Designing a minibinder against a Pseudoalteromonas peptidase domain protein

The target is a Peptidase S24/S26A/S26B/S26C domain-containing protein from Pseudoalteromonas, possibly shown here as a single domain.

Target sequence: MLDSNFNKADLYLDLPHGVSGLIEKNKNATFYGIASGRSMEGVGIFDGDLLMIDRSLSVEPGDVIVAVLNGQYVCKIADLKNNLLLSASDEYGPYKLKEGDEFTLEGVVSSSVRMHRGNIKDTI

Starting binder, 79 residues: DEEDEEEYYIYFKRIIGNYLVIRVYERRKGEDALELIIEIDIRTKGKSDEEVRELFEEYKEFFAAFFPGKNSKIEFEAE

The site includes the target's strand from Val109 to His116, the following Arg117, and a loop and helix spanning His17 to Lys25. The binder's third strand pairs with the target strand, while its helix rests against the target helix.

All structures and outcomes here come from a computer model, so they are plausible but untested predictions. Each round mutates the template, meaning the best binder so far.

Round 1. What do Glu7→Asp and Lys13→Glu do in the first strand, where neither original residue steadily touches the target?

Prediction: The pair is expected to hurt, so the template stays. Neither replacement gains a contact, and the interface offers no explanation.

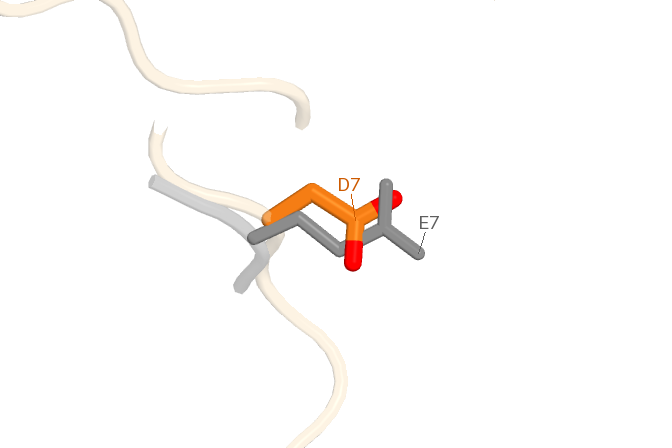
Glu7→Asp, with no target residue near enough to draw; close-ups show old side chains in gray, new ones in orange and target residues in blue. These views use one predicted model apiece and draw its polar contacts as dashes; some don't hold up in repeat predictions, and the text doesn't count them.

Round 2. What about Arg28→Gln, Ile37→Leu, Asp41→Asn and Phe66→Gln? Arg28 sits near the target's similarly charged Arg117, and Phe66 rests on target Gly18. Ile37 touches target His17 and Arg117, and it and Asp41 both join the strand pairing.

Prediction: The set is predicted to be harmless but is not kept. The charge repulsion goes and Asn41 adds a hydrogen bond to target Ser112, while Leu37 loses target His17 and Gln66 makes only glancing contact. Gains and losses may cancel.

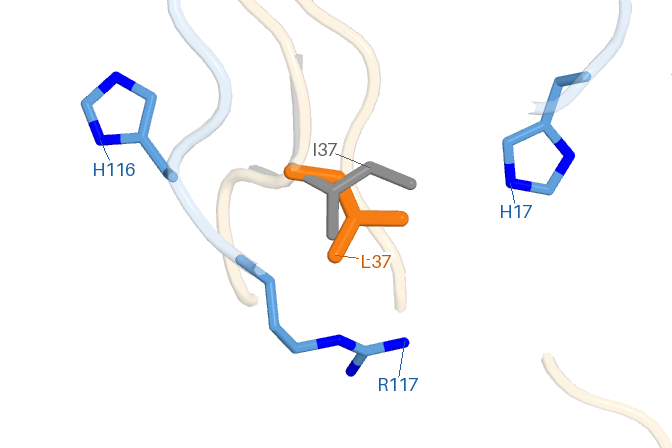
Ile37→Leu beside target His17, His116 and Arg117.

Round 3. How do Asp1→Ser and Phe66→Glu fare? Asp1 has no steady partner, and Phe66, in the helix, lies against target Gly18.

Prediction: The modelled interaction gets stronger, and both mutations enter the template. Ser1 remains free and Glu66 still meets target Gly18, suggesting that this contact needs no aromatic ring. The binder's Glu39 gains packing and a hydrogen bond with target His116, which may contribute.

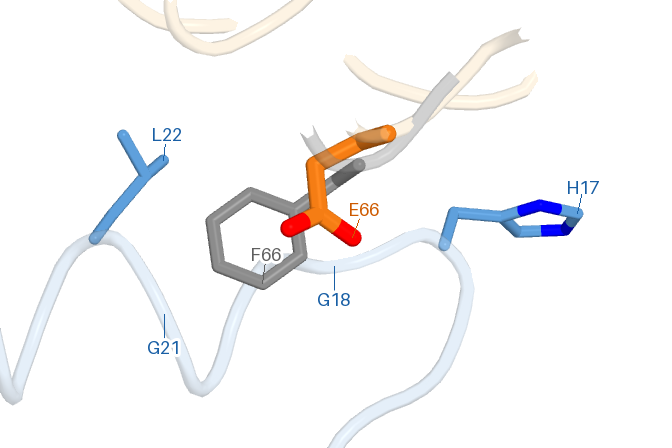
Phe66→Glu with target His17, Gly18, Gly21 and Leu22.

Round 4. What follows from Arg28→Leu and Glu35→Arg? Both positions neighbor target Arg117, with Arg28 sharing its charge and Glu35 forming a salt bridge.

Prediction: The pair is predicted to impair binding and is dropped. Leu28 has no steady contact, and Arg35 only grazes target Ile120. Both Glu35's bridge and the binder's Glu26 bridge to target Arg117 disappear, so removing an acid beside that arginine is a likely cost.

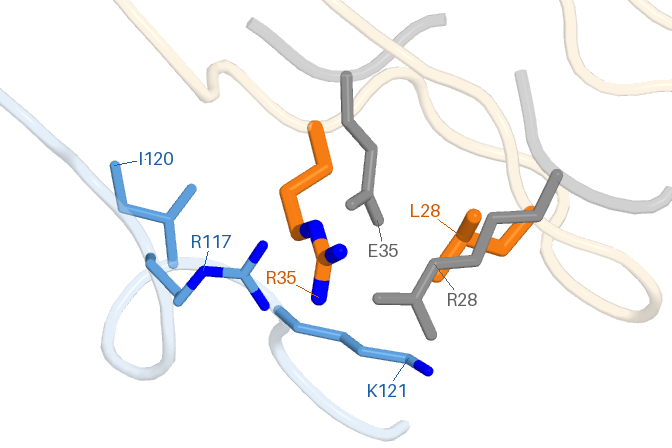
Glu35→Arg and Arg28→Leu near target Arg117, Ile120 and Lys121.

Round 5. How does the third strand respond to Ile38→Leu and Asp41→Met? Ile38 touches target His17 and Met115, while Asp41 pairs with the backbone of target Ser112.

Prediction: This variant is inferior by the score and is set aside. Met41 keeps the pairing and reaches target Ile45, and new hydrogen bonds form elsewhere. However, Leu38 loses target His17, and the binder's Glu39 loses target His116. Those losses may outweigh the gains.

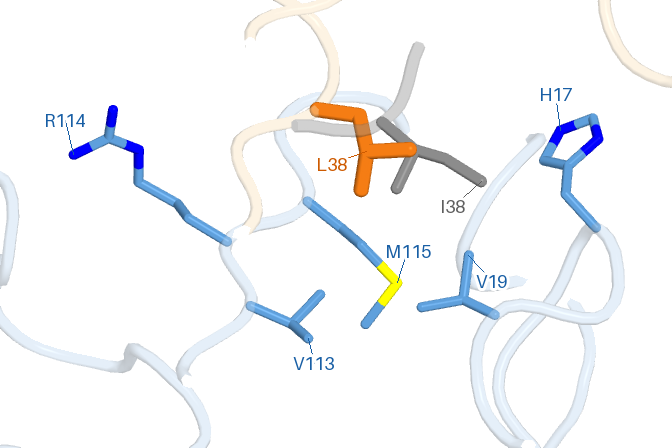
Ile38→Leu among target His17, Val19, Val113, Arg114 and Met115.

Round 6. What happens with Tyr19→His in the second strand and Lys70→Glu in a loop, where neither old residue has a steady target contact?

Prediction: Together they are predicted to be helpful and are kept. His19 just brushes target Val43, and Glu70 stays free. The binder's Ile38 gains target Val19, and its Arg43 trades a salt bridge with target Asp63 for contacts with target Val109 and the Val43 backbone. Binder Glu39 loses target His116. The benefit may come indirectly, through a shift in fit.

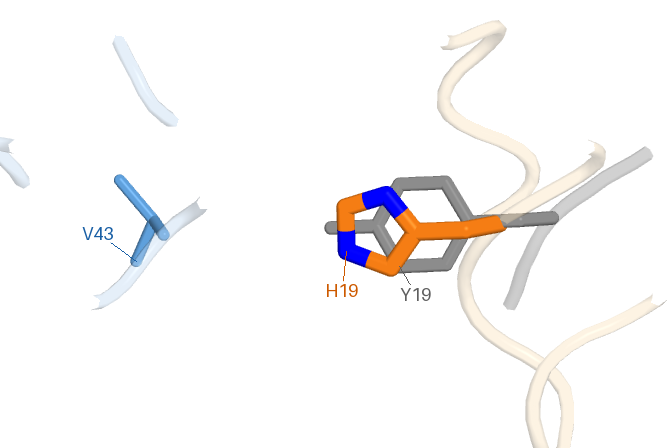
Tyr19→His near target Val43.

Round 7. What does Ile42→His do alone? In this template, the third strand's Ile42 lightly touches target Ser110 and Ser111.

Prediction: It is expected to hurt badly and is not retained. The model cannot place the binder with confidence, so there are no dependable contacts to explain why.

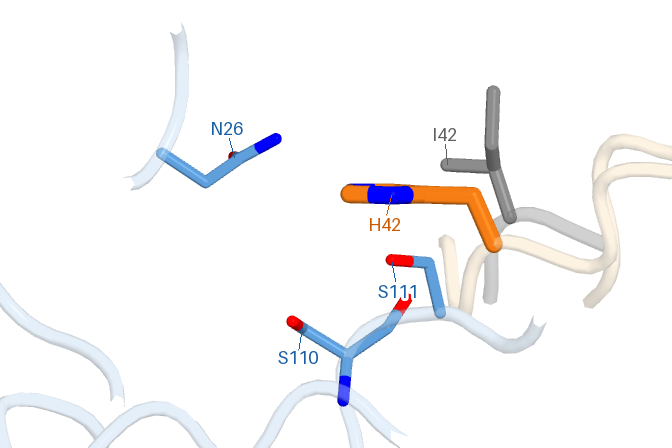
Ile42→His overlaid on the template's pose, with target Asn26, Ser110 and Ser111.

Round 8. What comes of Leu34→Met and Leu36→Tyr? The loop residue Leu34 skims target Ile120 and Lys121, and Leu36 sits against target His116.

Prediction: The modelled interaction gets weaker, leaving the template unchanged. Met34 has no steady contact, Tyr36 still meets target His116, and binder Glu66 loses its contact with target His17. The larger ring may fit less well, though its effect is not isolated.

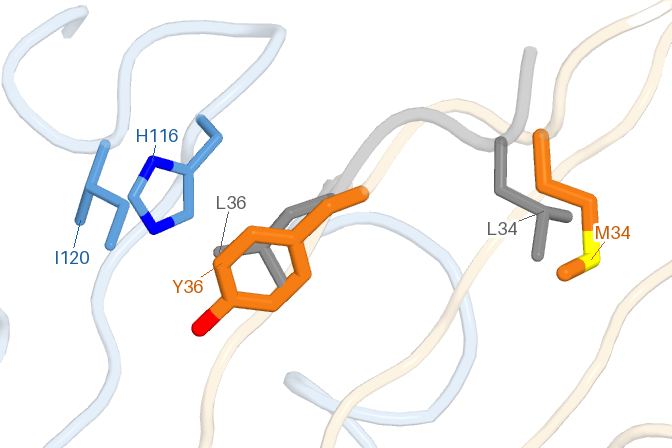
Leu36→Tyr and Leu34→Met with target His116 and Ile120.

Round 9. What if Lys13→Glu, Ile42→His, Phe56→Lys and Ala64→Ser come together? Of the old residues, only Ile42 touches the target, lightly, at Ser110 and Ser111.

Prediction: The combination is superior by the score and becomes the template. His42 settles against target Ser111, and binder Glu39 regains its hydrogen bond to target His116. The other replacements make no steady contact. Because His42 alone fared so poorly, its effect appears to depend on the rest of the binder.

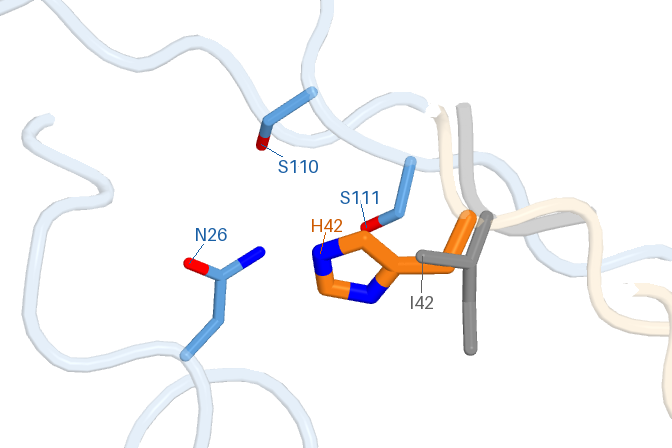
Ile42→His beside target Asn26, Ser110 and Ser111.

Round 10. Does Glu31→Asp matter, at a loop position with no steady target contact?

Prediction: It is predicted to be harmless and is not adopted. Asp31 keeps the charge and likewise has no partner.

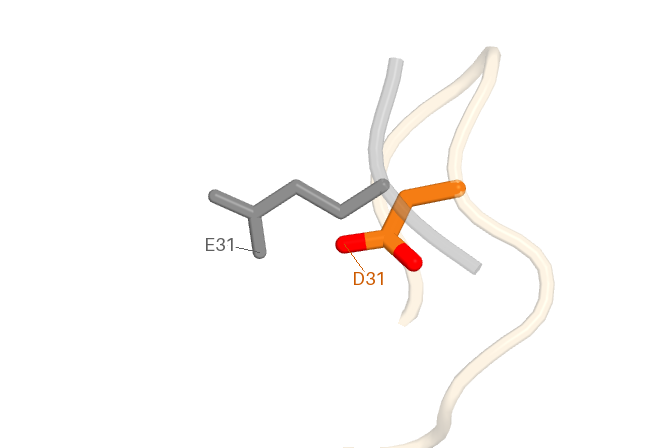
Glu31→Asp, with no target residue in drawing range.

Round 11. How do Ile38→Tyr and His42→Ala compare? Ile38 now nestles against target His17 and Val19, and His42 against target Ser111.

Prediction: The pair is predicted to be very harmful and is discarded. Tyr38 keeps those contacts, adds target Met115 and hydrogen bonds to the backbone of target Pro16. Yet binder Ile37 loses target His17, and Ala42 scarcely reaches the target serines. Crowding at 38, lost packing at 42, or both could be responsible.

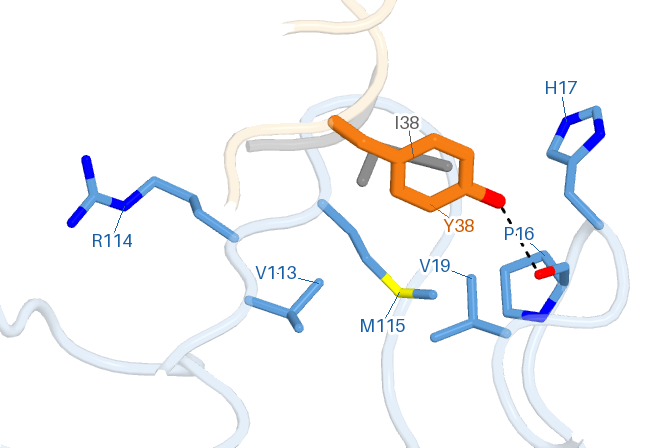
Ile38→Tyr with target Pro16, His17, Val19 and Met115.

Round 12. What does Val52→Ile do in the helix, where Val52 has no steady target partner?

Prediction: The modelled interaction is about the same, and the template stands. Ile52 also stays off the target, although binder Phe62 gains contact with target Lys25.

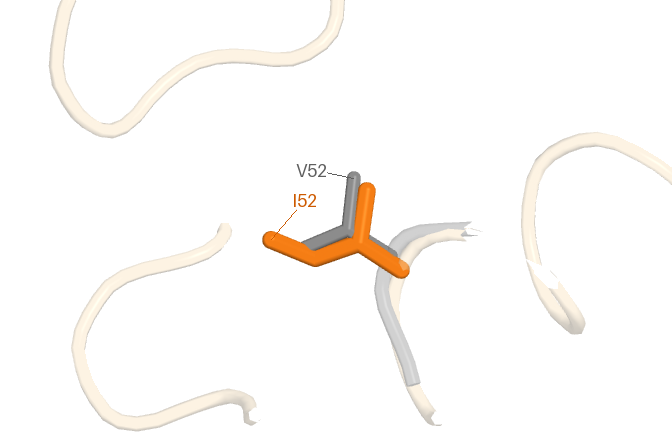
Val52→Ile, with no target residue close enough to show.

Round 13. What about Arg53→Glu, reversing a charge on the helix that makes no steady target contact?

Prediction: This is expected to be neutral and is not carried forward. Glu53 finds no partner either, probably explaining the tolerance.

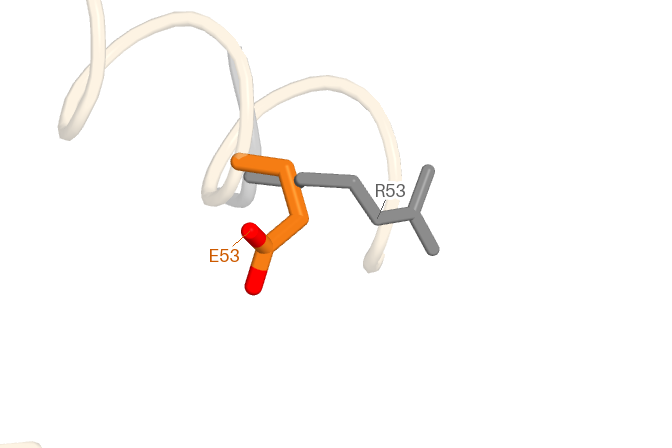
Arg53→Glu, with no nearby target residue to draw.

Round 14. What results from Arg28→Lys, Leu36→Met, Glu39→Ile and Phe67→Met? Arg28 grazes target Ile120 and Lys121, Leu36 touches target His116, and Phe67 touches target His17. Glu39 makes backbone and salt-bridge contacts with target Arg114 and hydrogen bonds to target His116.

Prediction: The set is predicted to impair binding severely and is dropped. No reliable binding arrangement emerges. Losing Glu39's charge is a plausible cause, but the other mutations could share responsibility.

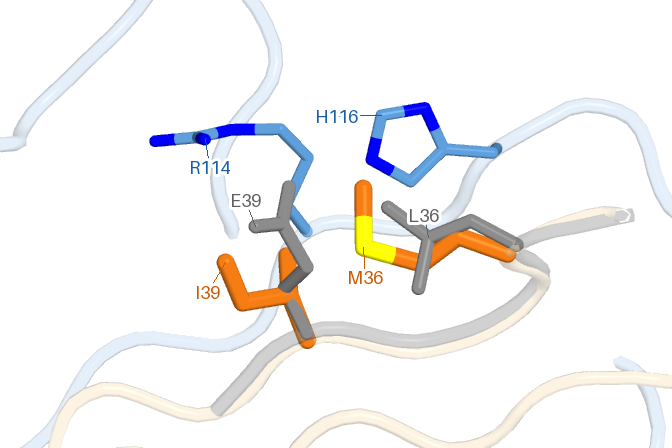
Glu39→Ile and Leu36→Met overlaid on the template's pose, with target Arg114 and His116.

Round 15. What does Pro68→Gly do in the loop after the helix, where Pro68 has no steady target contact?

Prediction: It is predicted to improve binding and joins the template. Gly68 makes no steady contact either. A more flexible backbone might let the helix settle, but the contacts do not show this.

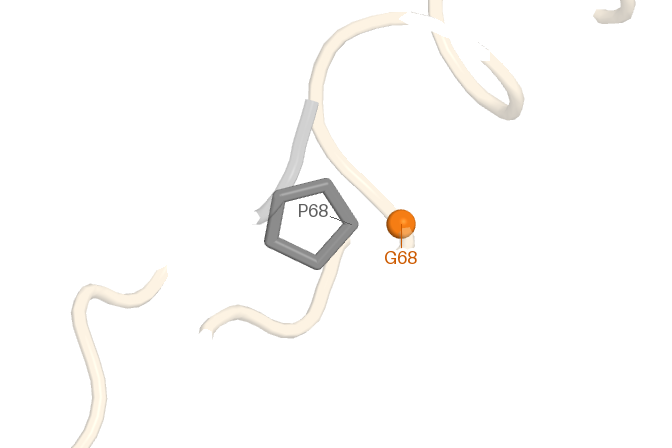
Pro68→Gly, with no target residue near enough to include.

Round 16. How do Glu39→Ile and Phe67→His fare? Glu39 bonds with target Arg114 and His116, while Phe67 leans on target His17.

Prediction: The modelled interaction gets much weaker, so neither is kept. Ile39 preserves the backbone pairing but cannot form the salt bridge or side-chain hydrogen bond. His67 still touches target His17, while binder Ile38 shifts from target His17 and Val19 to Met115. The lost polar contacts probably matter, although, as in round 14, Phe67 changes too.

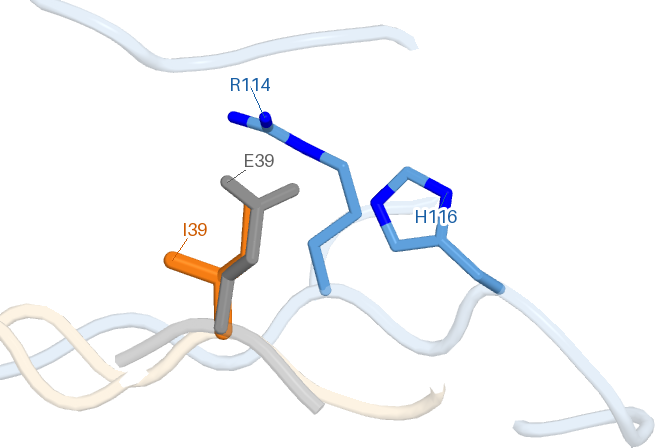
Glu39→Ile beside target Arg114 and His116.

The best design is the template from round 15, which also carries the mutations of rounds 3, 6 and 9. It is far superior to the start by the score, and its interface is modelled with confidence.

Final sequence: SEEDEEEYYIYFERIIGNHLVIRVYERRKGEDALELIIEIDHRTKGKSDEEVRELKEEYKEFFSAEFGGENSKIEFEAE

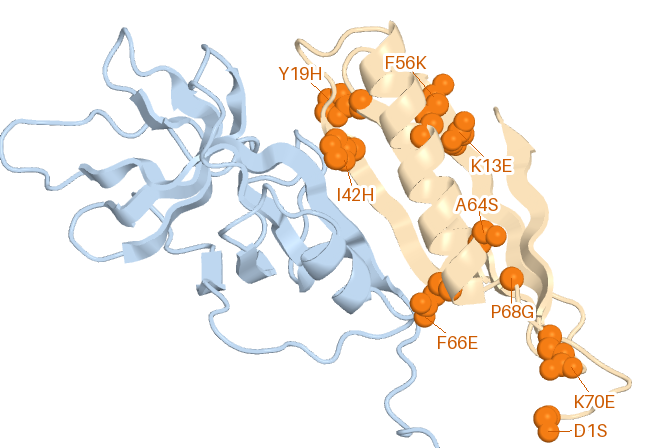
The final complex, with the target in pale blue, the binder in pale orange and side chains that differ from the start as orange spheres.

The predictions favor a binder strand that pairs through positions 37, 39, 41 and 43 with target His116, Arg114, Ser112 and Ser110. They favor acids facing the target's arginines: Glu39 at Arg114, and Glu26 and Glu35 at Arg117. The binder's Lys45 supplies the opposite charge for target Glu60 and Asp63.

For packing, the favored design keeps aliphatic Leu36, Ile37, Ile38 and Ile40 against target His116, His17, Val19 and Val113. Its aromatic Tyr59 and Phe62 cover target Leu22, and Phe67 meets target His17. His42 suits target Ser111 only with accompanying mutations, and glycine is favored over proline at binder position 68.

On this evidence, drawn from combined mutations, avoid removing the acids at binder positions 35 and 39, replacing Ile38 or Phe67, putting a bulky ring at 36, or shrinking His42 to alanine.